Interviewer: The target is the serine/threonine-protein kinase BtrW from Eggerthella: MQTCTMRIEAALGNEPAVQRFLTEALGTTECPPKARKELRLAVEELFVNVARYAYDPGSGDVEVSVSLASDGCGARVVLRDGGVPFDPFGHADPEAPRSVEETPIGGLGIMMVKRLMDAHSYRYVDGCNEVTIAKRW

The starting antibody Fv, numbered sequentially along each chain, is: VH: QVELVQSGAEVKKPGESLKISCKGSGYRAVEVSIGWVRQAPGKGLEWMGEIGIYFLIIEYSPSFQGQVTISADKSISTAYLQWSSLKASDTAMYYCARSEFGEYYFDYWGQGTLVTVSS VL: DIALTQPASVSGSPGQSITISCTGTSSGNIGGSYVSWYQQHPGKAPKLMIYEDNKRPSGVSNRFSGSKSGNTASLTISGLQAEDEADYYCSSYDYSKNQSVFGGGTKLTVL

The predicted pose of the binder on its target:
């Protein structure tokens, strides 16, 4: 299968299930440990942001899709949620941080996602936030 | 300056194989996907599929899944469309077109490759 | 699954405004999906005229404008000129299936 998809409630307690899903999808490749850890960190940050903020107040689902490169040396991960429109990459810039303590944790995590991934994007389409990250190894 | 240059016109017989190319310049491979679009004589545009040049992640239209192979060689910024056994119904103009990573519209197009399949 | 319906042809005189429609025909509404528009002169490659429903790329005349209301997108050409005579295609993306879809095309004749 070229793409694997999981739909799950965007709750903090479900993050381990998302991580198992990601690990299983990458396990069909020879993904190096470093690249696997970097993808897990990126997905953790993006999922936690959805779980905490996308449906505030309330709850909703997130769809996580993993697509593998045809040569087995890369992956694309897409997270889609029906929450309020929010571009994590556009809001990751500290608008007015006075210090590290005042920077939102998600903002620092998103800076790490941008650094660790080879590409990232955001769209709001069909009532959904669509966040894409991609990496090769 | 973004440019997509496609391989030249082809005249083939049914059953023959064919691989046509689309070479891009003026952008980094990580930034783009290349889509393939068919236009049969006198007909409209049909999306066949696309490939990320750097990531090598491929999407196929269900109508073309299993009928063509899309591939790329990122070292020369080139995407390919390939048939193992051509049919007369494959006679068409074939365009490649660029979309930026994470975008879903085609901002630059190649000049087209005319493929004629007849006995 | 998104399918896009366009009129087969439209016509207008120089200086007039014309509108080409693009309507979703799948079970879904295209109101939440972005639409792009392409112009194709005979024997030439398509050219992007409108993206994300209503945005113009650099170098596209402001005589071209796009809009979307409900399940219908529209391309409007004001101040119609002879060089506007071409085929026009709308396109949208089915994000759940990772597929681009083109409408059937509209032939614009300038009389």
């Amino acid at each position: 299968m070229q793409t694997c998809t999981m739909r799950i409630e965007a709750a903090l307690g479900n993050e381990p299930a998302v991580q198992r899903f990601l690990t299983e999808a990458l396990g069909t490749t020879e993904c190096p440990p470093k690249a696997r850890k970097e993808l897990r960190l990126a997905v953790e940050e993006l999922f936690v942001n959805v779980a905490r903020y996308a449906y505030d107040p309330g709850s909703g689902d997130v769809e996580v899709s993993v697509s593998l490169a045809s040569d087995g040396c890369g992956a694309r991960v897409v997270l889609r949620d029906g929450g309020v429109p929010f571009d994590p990459f556009g809001h990751a810039d500290p608008e007015a941080p006075r210090s590290v303590e005042e920077t939102p944790i998600g903002g620092l995590g998103i800076m790490m996602v941008k650094r660790l991934m080879d590409a990232h994007s955001y769209r709001y389409v069909d009532g959904c936030n669509e966040v894409t990250i991609a990496k090769r190894w | 300056q973004v440019e997509l240059v496609q391989s030249g016109a082809e005249v083939k017989k049914p059953g023959e194989s064919l691989k046509i190319s689309c070479k891009g310049s003026g952008y980094r491979a990580v930034e783009v996907s290349i889509g393939w679009v068919r236009q049969a004589p006198g007909k409209g545009l049909e999306w066949m599929g696309e490939i990320g040049i750097y990531f090598l992640i491929i999407e196929y239209s269900p109508s073309f899944q299993g009928q063509v192979t899309i591939s790329a060689d990122k070292s020369i910024s080139t995407a390919y469309l390939q048939w193992s056994s051509l049919k007369a119904s494959d006679t068409a103009m074939y365009y490649c077109a660029r979309s930026e990573f994470g975008e879903y519209y085609f901002d630059y197009w190649g000049q087209g490759t005319l493929v004629t399949v007849s006995s | 699954d998104i399918a896009l319906t366009q009129p087969a042809s439209v016509s207008g005189s120089p200086g007039q405004s014309i509108t080409i429609s693009c309507t979703g025909t799948s079970s879904g509404n295209i109101g939440g999906s972005y639409v792009s528009w392409y112009q194709q002169h005979p024997g030439k490659a398509p050219k992007l005229m409108i993206y994300e429903d209503n945005k113009r790329p650099s170098g596209v005349s402001n005589r071209f404008s796009g809009s979307k209301s409900g399940n219908t997108a529209s391309l409007t050409i004001s101040g119609l000129q002879a060089e506007d005579e071409a085929d026009y295609y709308c396109s949208s993306y089915d994000y759940s299936k990772n597929q681009s879809v083109f409408g059937g095309g509209t032939k614009l004749t300038v009389l």

Designer: All structures and binding outcomes here are computed predictions, not measurements.

Interviewer: What happens with the heavy-chain swaps I to N at position 58, E to Y at position 59 and G to E at position 102?

Designer: The variant ranks about level with the start, which stays in place. Heavy-chain Y59 trades a salt bridge with target R76 for hydrogen bonds to target S67 and R76. Heavy-chain E102 takes over that bridge but sits near the target's negative E130, while heavy-chain N58 touches target M1 instead of S70. Heavy-chain V30 and F101 lose some packing, so gains and losses may cancel.

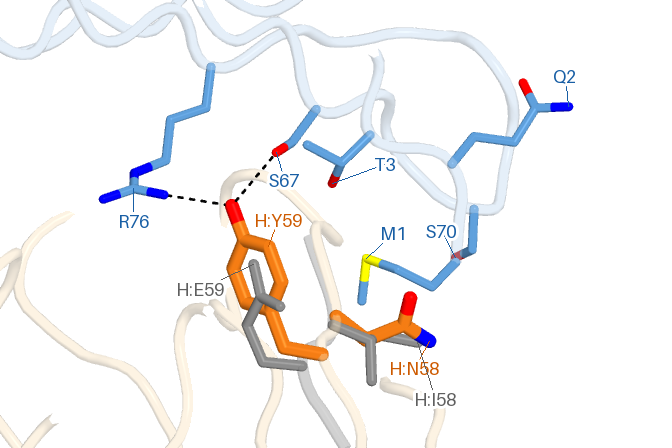
Heavy-chain E to Y at position 59 and I to N at position 58 near target M1, S67, S70 and R76, with old side chains gray, new ones orange and target residues blue. The close-ups each come from a single predicted structure, whose polar contacts are dashed; a bond that most other predictions lack is treated as absent in the text.

Interviewer: How about heavy-chain I to T at position 58, with light-chain S to T at position 33 and Y to S at position 95?

Designer: It scores below the start. Originally, heavy-chain I58 rests against target S70, light-chain Y95 lies against target R80, and light-chain S33 grazes target D126. The variant cannot be placed reliably, so its contacts are unknown. Smaller side chains at 58 and 95 may sacrifice packing, but no swap can be blamed individually.

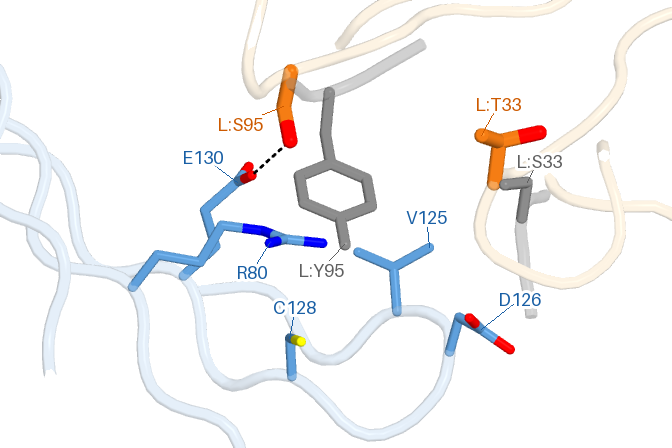
Light-chain Y to S at position 95 and S to T at position 33, with target R80, V125 and D126.

Interviewer: And light-chain Y to R at position 95?

Designer: That ranks higher and becomes the best design so far. Like tyrosine, arginine lies against target R80, but it also forms a salt bridge with target D126. That attraction probably outweighs the cost of bringing positive side chains together.

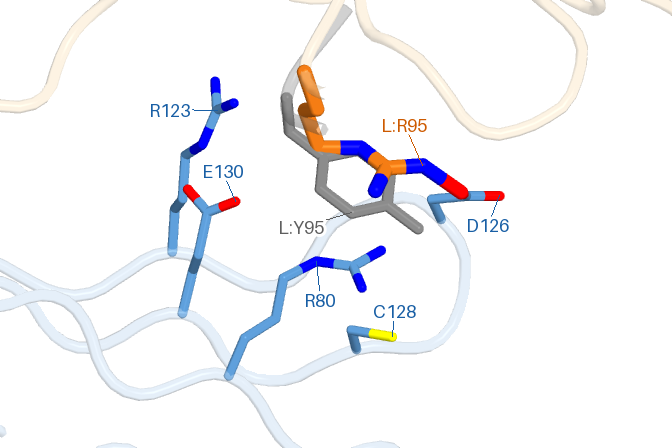
Light-chain Y to R at position 95, with target R80, D126 and E130.

Interviewer: What does heavy-chain G to W at position 52 do?

Designer: The variant ranks lower than the best design so far and is set aside. Glycine makes no lasting contact, and tryptophan only brushes target R76. Nearby, heavy-chain L56 gains packing while heavy-chain F55 and I58 lose some. Light-chain R95 gains a salt bridge to target E63 but stops packing against target D126. The bulky ring may disturb the interface without contributing much itself.

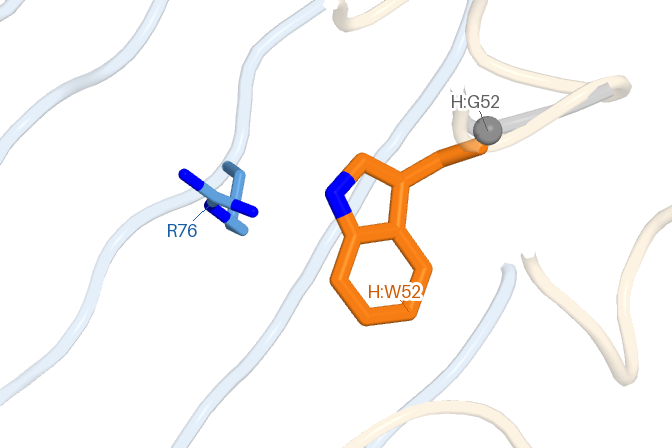
Heavy-chain G to W at position 52, with target R76.

Interviewer: What about heavy-chain I to D at position 57?

Designer: It scores far below the best design so far. Isoleucine nestles against target A69, A75 and R76, whereas the aspartate variant has no dependable modelled position. A negative charge near arginine might look attractive, but this spot probably needs a nonpolar group to cover the alanines, and burying a charge is costly.

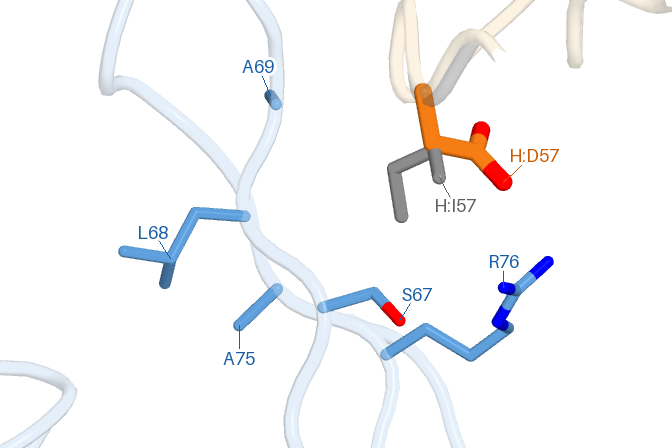
Heavy-chain I to D at position 57, overlaid on the earlier design's pose, with target A69, A75 and R76.

Interviewer: And heavy-chain L to S at position 56?

Designer: This variant ranks lower. Both residues make the same backbone hydrogen bonds with target S70, so the contacts don't explain the drop.

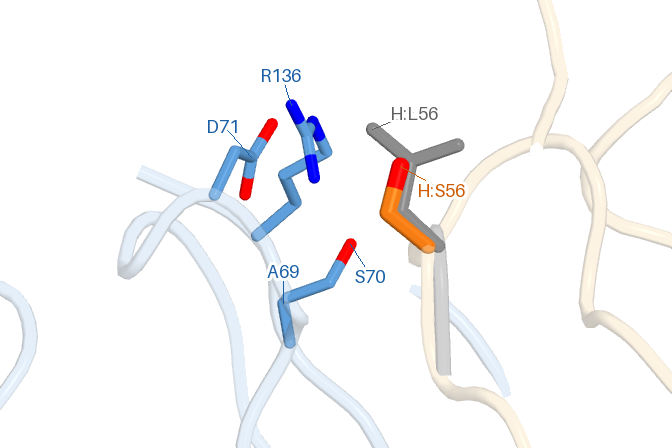
Heavy-chain L to S at position 56, with target S70, D71 and R136.

Interviewer: How does heavy-chain F to M at position 101 fare?

Designer: It ranks far lower. Phenylalanine covers target A119, H120, S121, T132 and A134, a patch of strand surface. With methionine, the prediction settles on no trustworthy arrangement. A flexible side chain, though also hydrophobic, probably cannot replace the broad, flat ring.

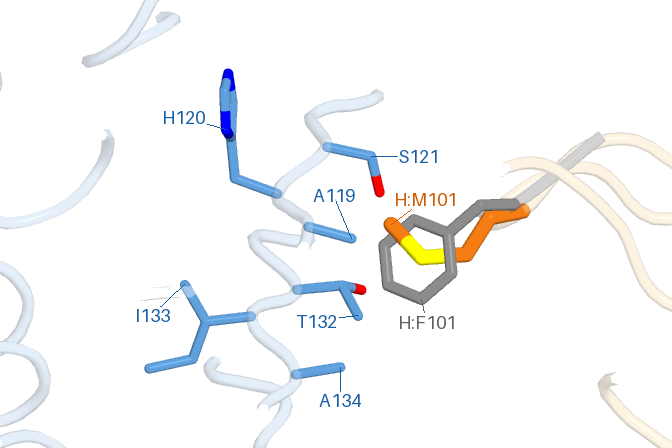
Heavy-chain F to M at position 101, with target A119, H120, S121, T132 and A134.

Interviewer: Suppose heavy-chain G to W at position 52 comes with heavy-chain Y to H at position 104 and light-chain N to F at position 98?

Designer: Together they score above the best design so far, and all three carry forward. Light-chain N98 only skims target T3, but F98 packs against target S65 and R76. Heavy-chain W52 now rests on target R76 and T132, where glycine offers nothing steady. Heavy-chain H104 gives up tyrosine's packing on target R123, which gains a salt bridge from heavy-chain E103. Heavy-chain L56 picks up target D71 and R136, while heavy-chain I58 and light-chain R95 lose packing.

Aromatic rings suit arginine's flat charged group, which may explain the gain. Since the tryptophan alone ranks lower, its companions seem to matter, though their effects cannot be separated.

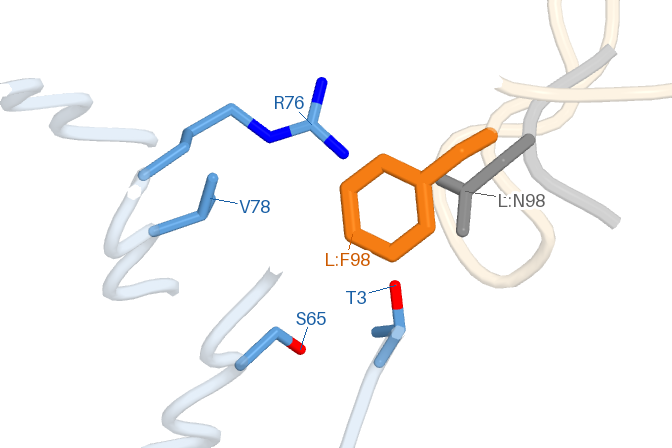
Light-chain N to F at position 98, with target T3, S65, R76 and V78.

Interviewer: On this background, what comes of heavy-chain L to S at position 56?

Designer: Again it ranks lower. Serine preserves the backbone hydrogen bonds to target S70 but loses leucine's packing against target D71 and R136. Light-chain Y34 gains a hydrogen bond to the backbone of target Y124, apparently too little to compensate.

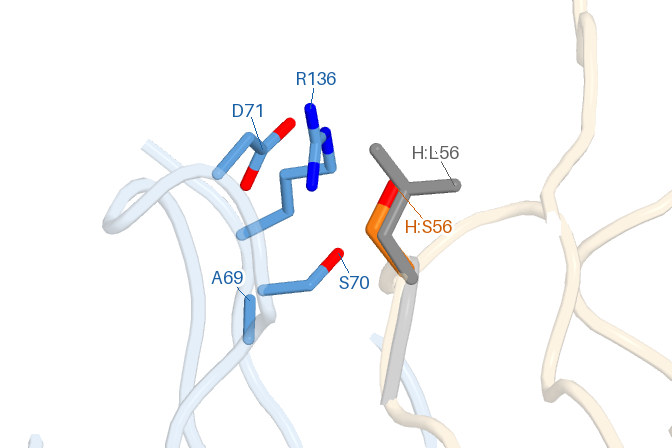
Heavy-chain L to S at position 56, with target A69, S70, D71 and R136.

Interviewer: And light-chain D to N at position 53?

Designer: The ranking is essentially unchanged, so aspartate stays. Neither residue keeps contact with the target, which probably makes this charge unimportant.

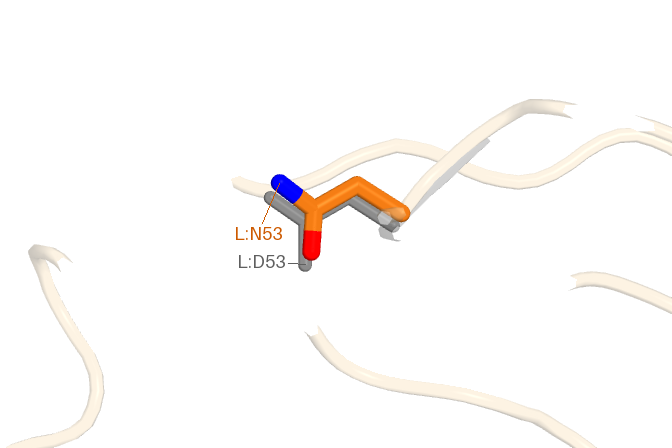
Light-chain D to N at position 53, with no target residue near enough to draw.

Interviewer: What about light-chain S to D at position 33?

Designer: It ranks higher and becomes the best design so far. Serine merely grazes target V125, whereas aspartate forms a salt bridge with target R123, replacing bridges from heavy-chain E103 and light-chain E52. Light-chain Y34 gains a hydrogen bond to the backbone of target Y124. Light-chain R95 gains hydrogen bonds with target R80 and V125 while losing packing on E130. The benefit may come from a better-placed charge partner that lets neighboring residues settle.

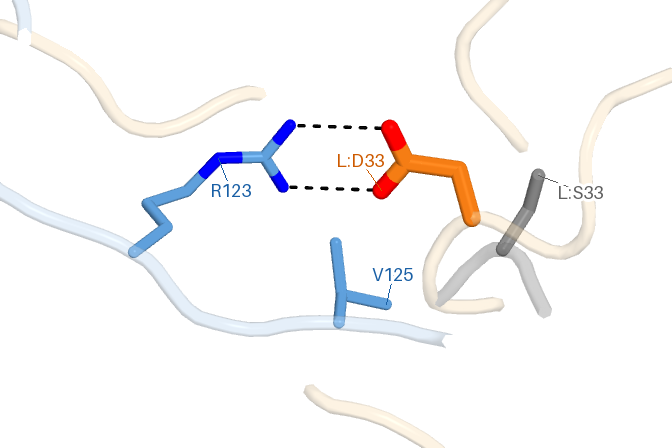
Light-chain S to D at position 33, with target R123 and V125.

Interviewer: How about heavy-chain A to V at position 29 and W to S at position 52, plus light-chain N to D at position 29?

Designer: The variant scores about even and is not kept. Neither position 29 engages the target before or after. Heavy-chain S52 loses tryptophan's packing on target R76 and T132, heavy-chain I57 loses target A69, and heavy-chain F55 gains packing on target R136. This suggests the tryptophan is dispensable, although the other swaps could mask a cost.

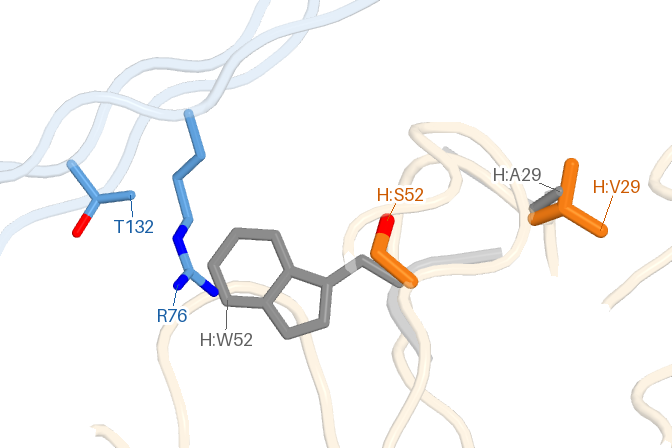
Heavy-chain W to S at position 52 and A to V at position 29, with target R76 and T132.

Interviewer: What does heavy-chain L to V at position 56 do?

Designer: It ranks about the same, and leucine remains. Valine gives up some hydrogen bonding to target S70 but keeps the backbone-to-backbone link and the packing on target D71 and R136. Set beside serine, this suggests that nonpolar bulk matters more here than exact shape.

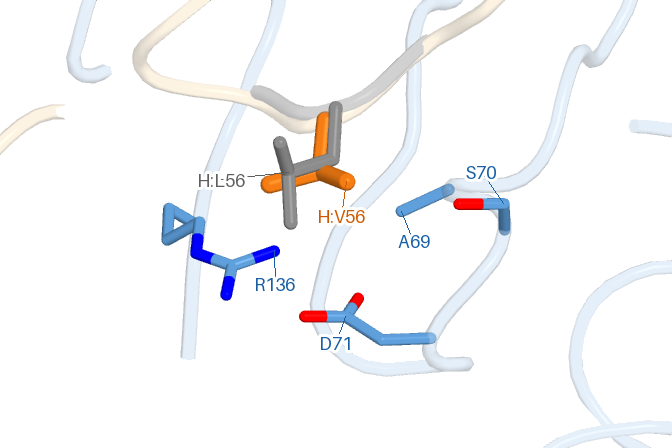
Heavy-chain L to V at position 56, with target S70, D71 and R136.

Interviewer: And light-chain G to K at position 32?

Designer: That roughly ties with the best design so far, so glycine stays. Glycine lightly touches target V125 and D126. Lysine packs against target D126 without a salt bridge, while light-chain R95 loses packing on target V125, plausibly an even trade.

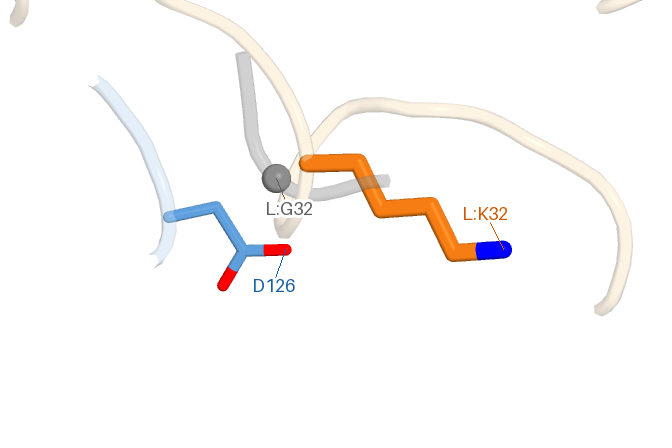
Light-chain G to K at position 32, with target D126.

Interviewer: Which design is best overall?

Designer: The one combining heavy-chain W52 and H104 with light-chain D33, R95 and F98. It ranks far higher than the start, and its interface is confidently predicted. Its sequence is: VH: QVELVQSGAEVKKPGESLKISCKGSGYRAVEVSIGWVRQAPGKGLEWMGEIWIYFLIIEYSPSFQGQVTISADKSISTAYLQWSSLKASDTAMYYCARSEFGEHYFDYWGQGTLVTVSS VL: DIALTQPASVSGSPGQSITISCTGTSSGNIGGDYVSWYQQHPGKAPKLMIYEDNKRPSGVSNRFSGSKSGNTASLTISGLQAEDEADYYCSSYDRSKFQSVFGGGTKLTVL

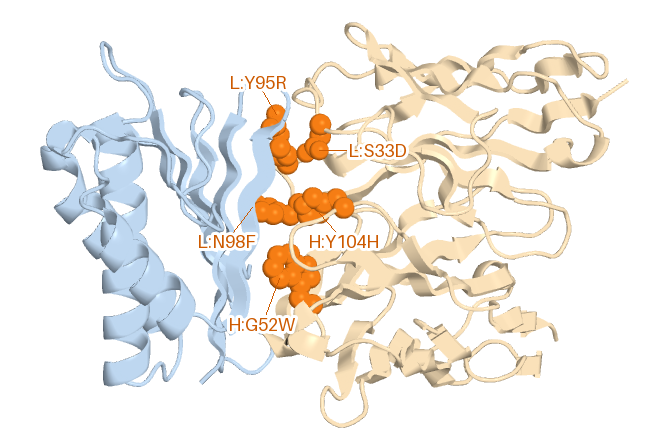
The whole final complex, with the target pale blue, the binder pale orange and side chains that differ from the start as orange spheres.

Interviewer: So what does this target want from a binder?

Designer: The predictions favor an aromatic ring at heavy-chain 101, over the patch around target A119 and A134, and a hydrophobic side chain at heavy-chain 57, against target A69 and A75. Heavy-chain 56 suits leucine or valine, with its backbone bonded to target S70. Heavy-chain Y54 and F55 also pack around target D118, though no variant tests them.

On the light chain, they favor an acid at 33, facing target R123, and arginine at 95, which ends up against target R80, V125 and C128. Phenylalanine at light-chain 98 covers target S65, R76, V78 and R80, but its support comes only from a combined swap.

They argue against aspartate at heavy-chain 57, methionine at heavy-chain 101 and serine at heavy-chain 56. Tryptophan at heavy-chain 52 depends on its surroundings, and swaps away from the interface show no predicted benefit.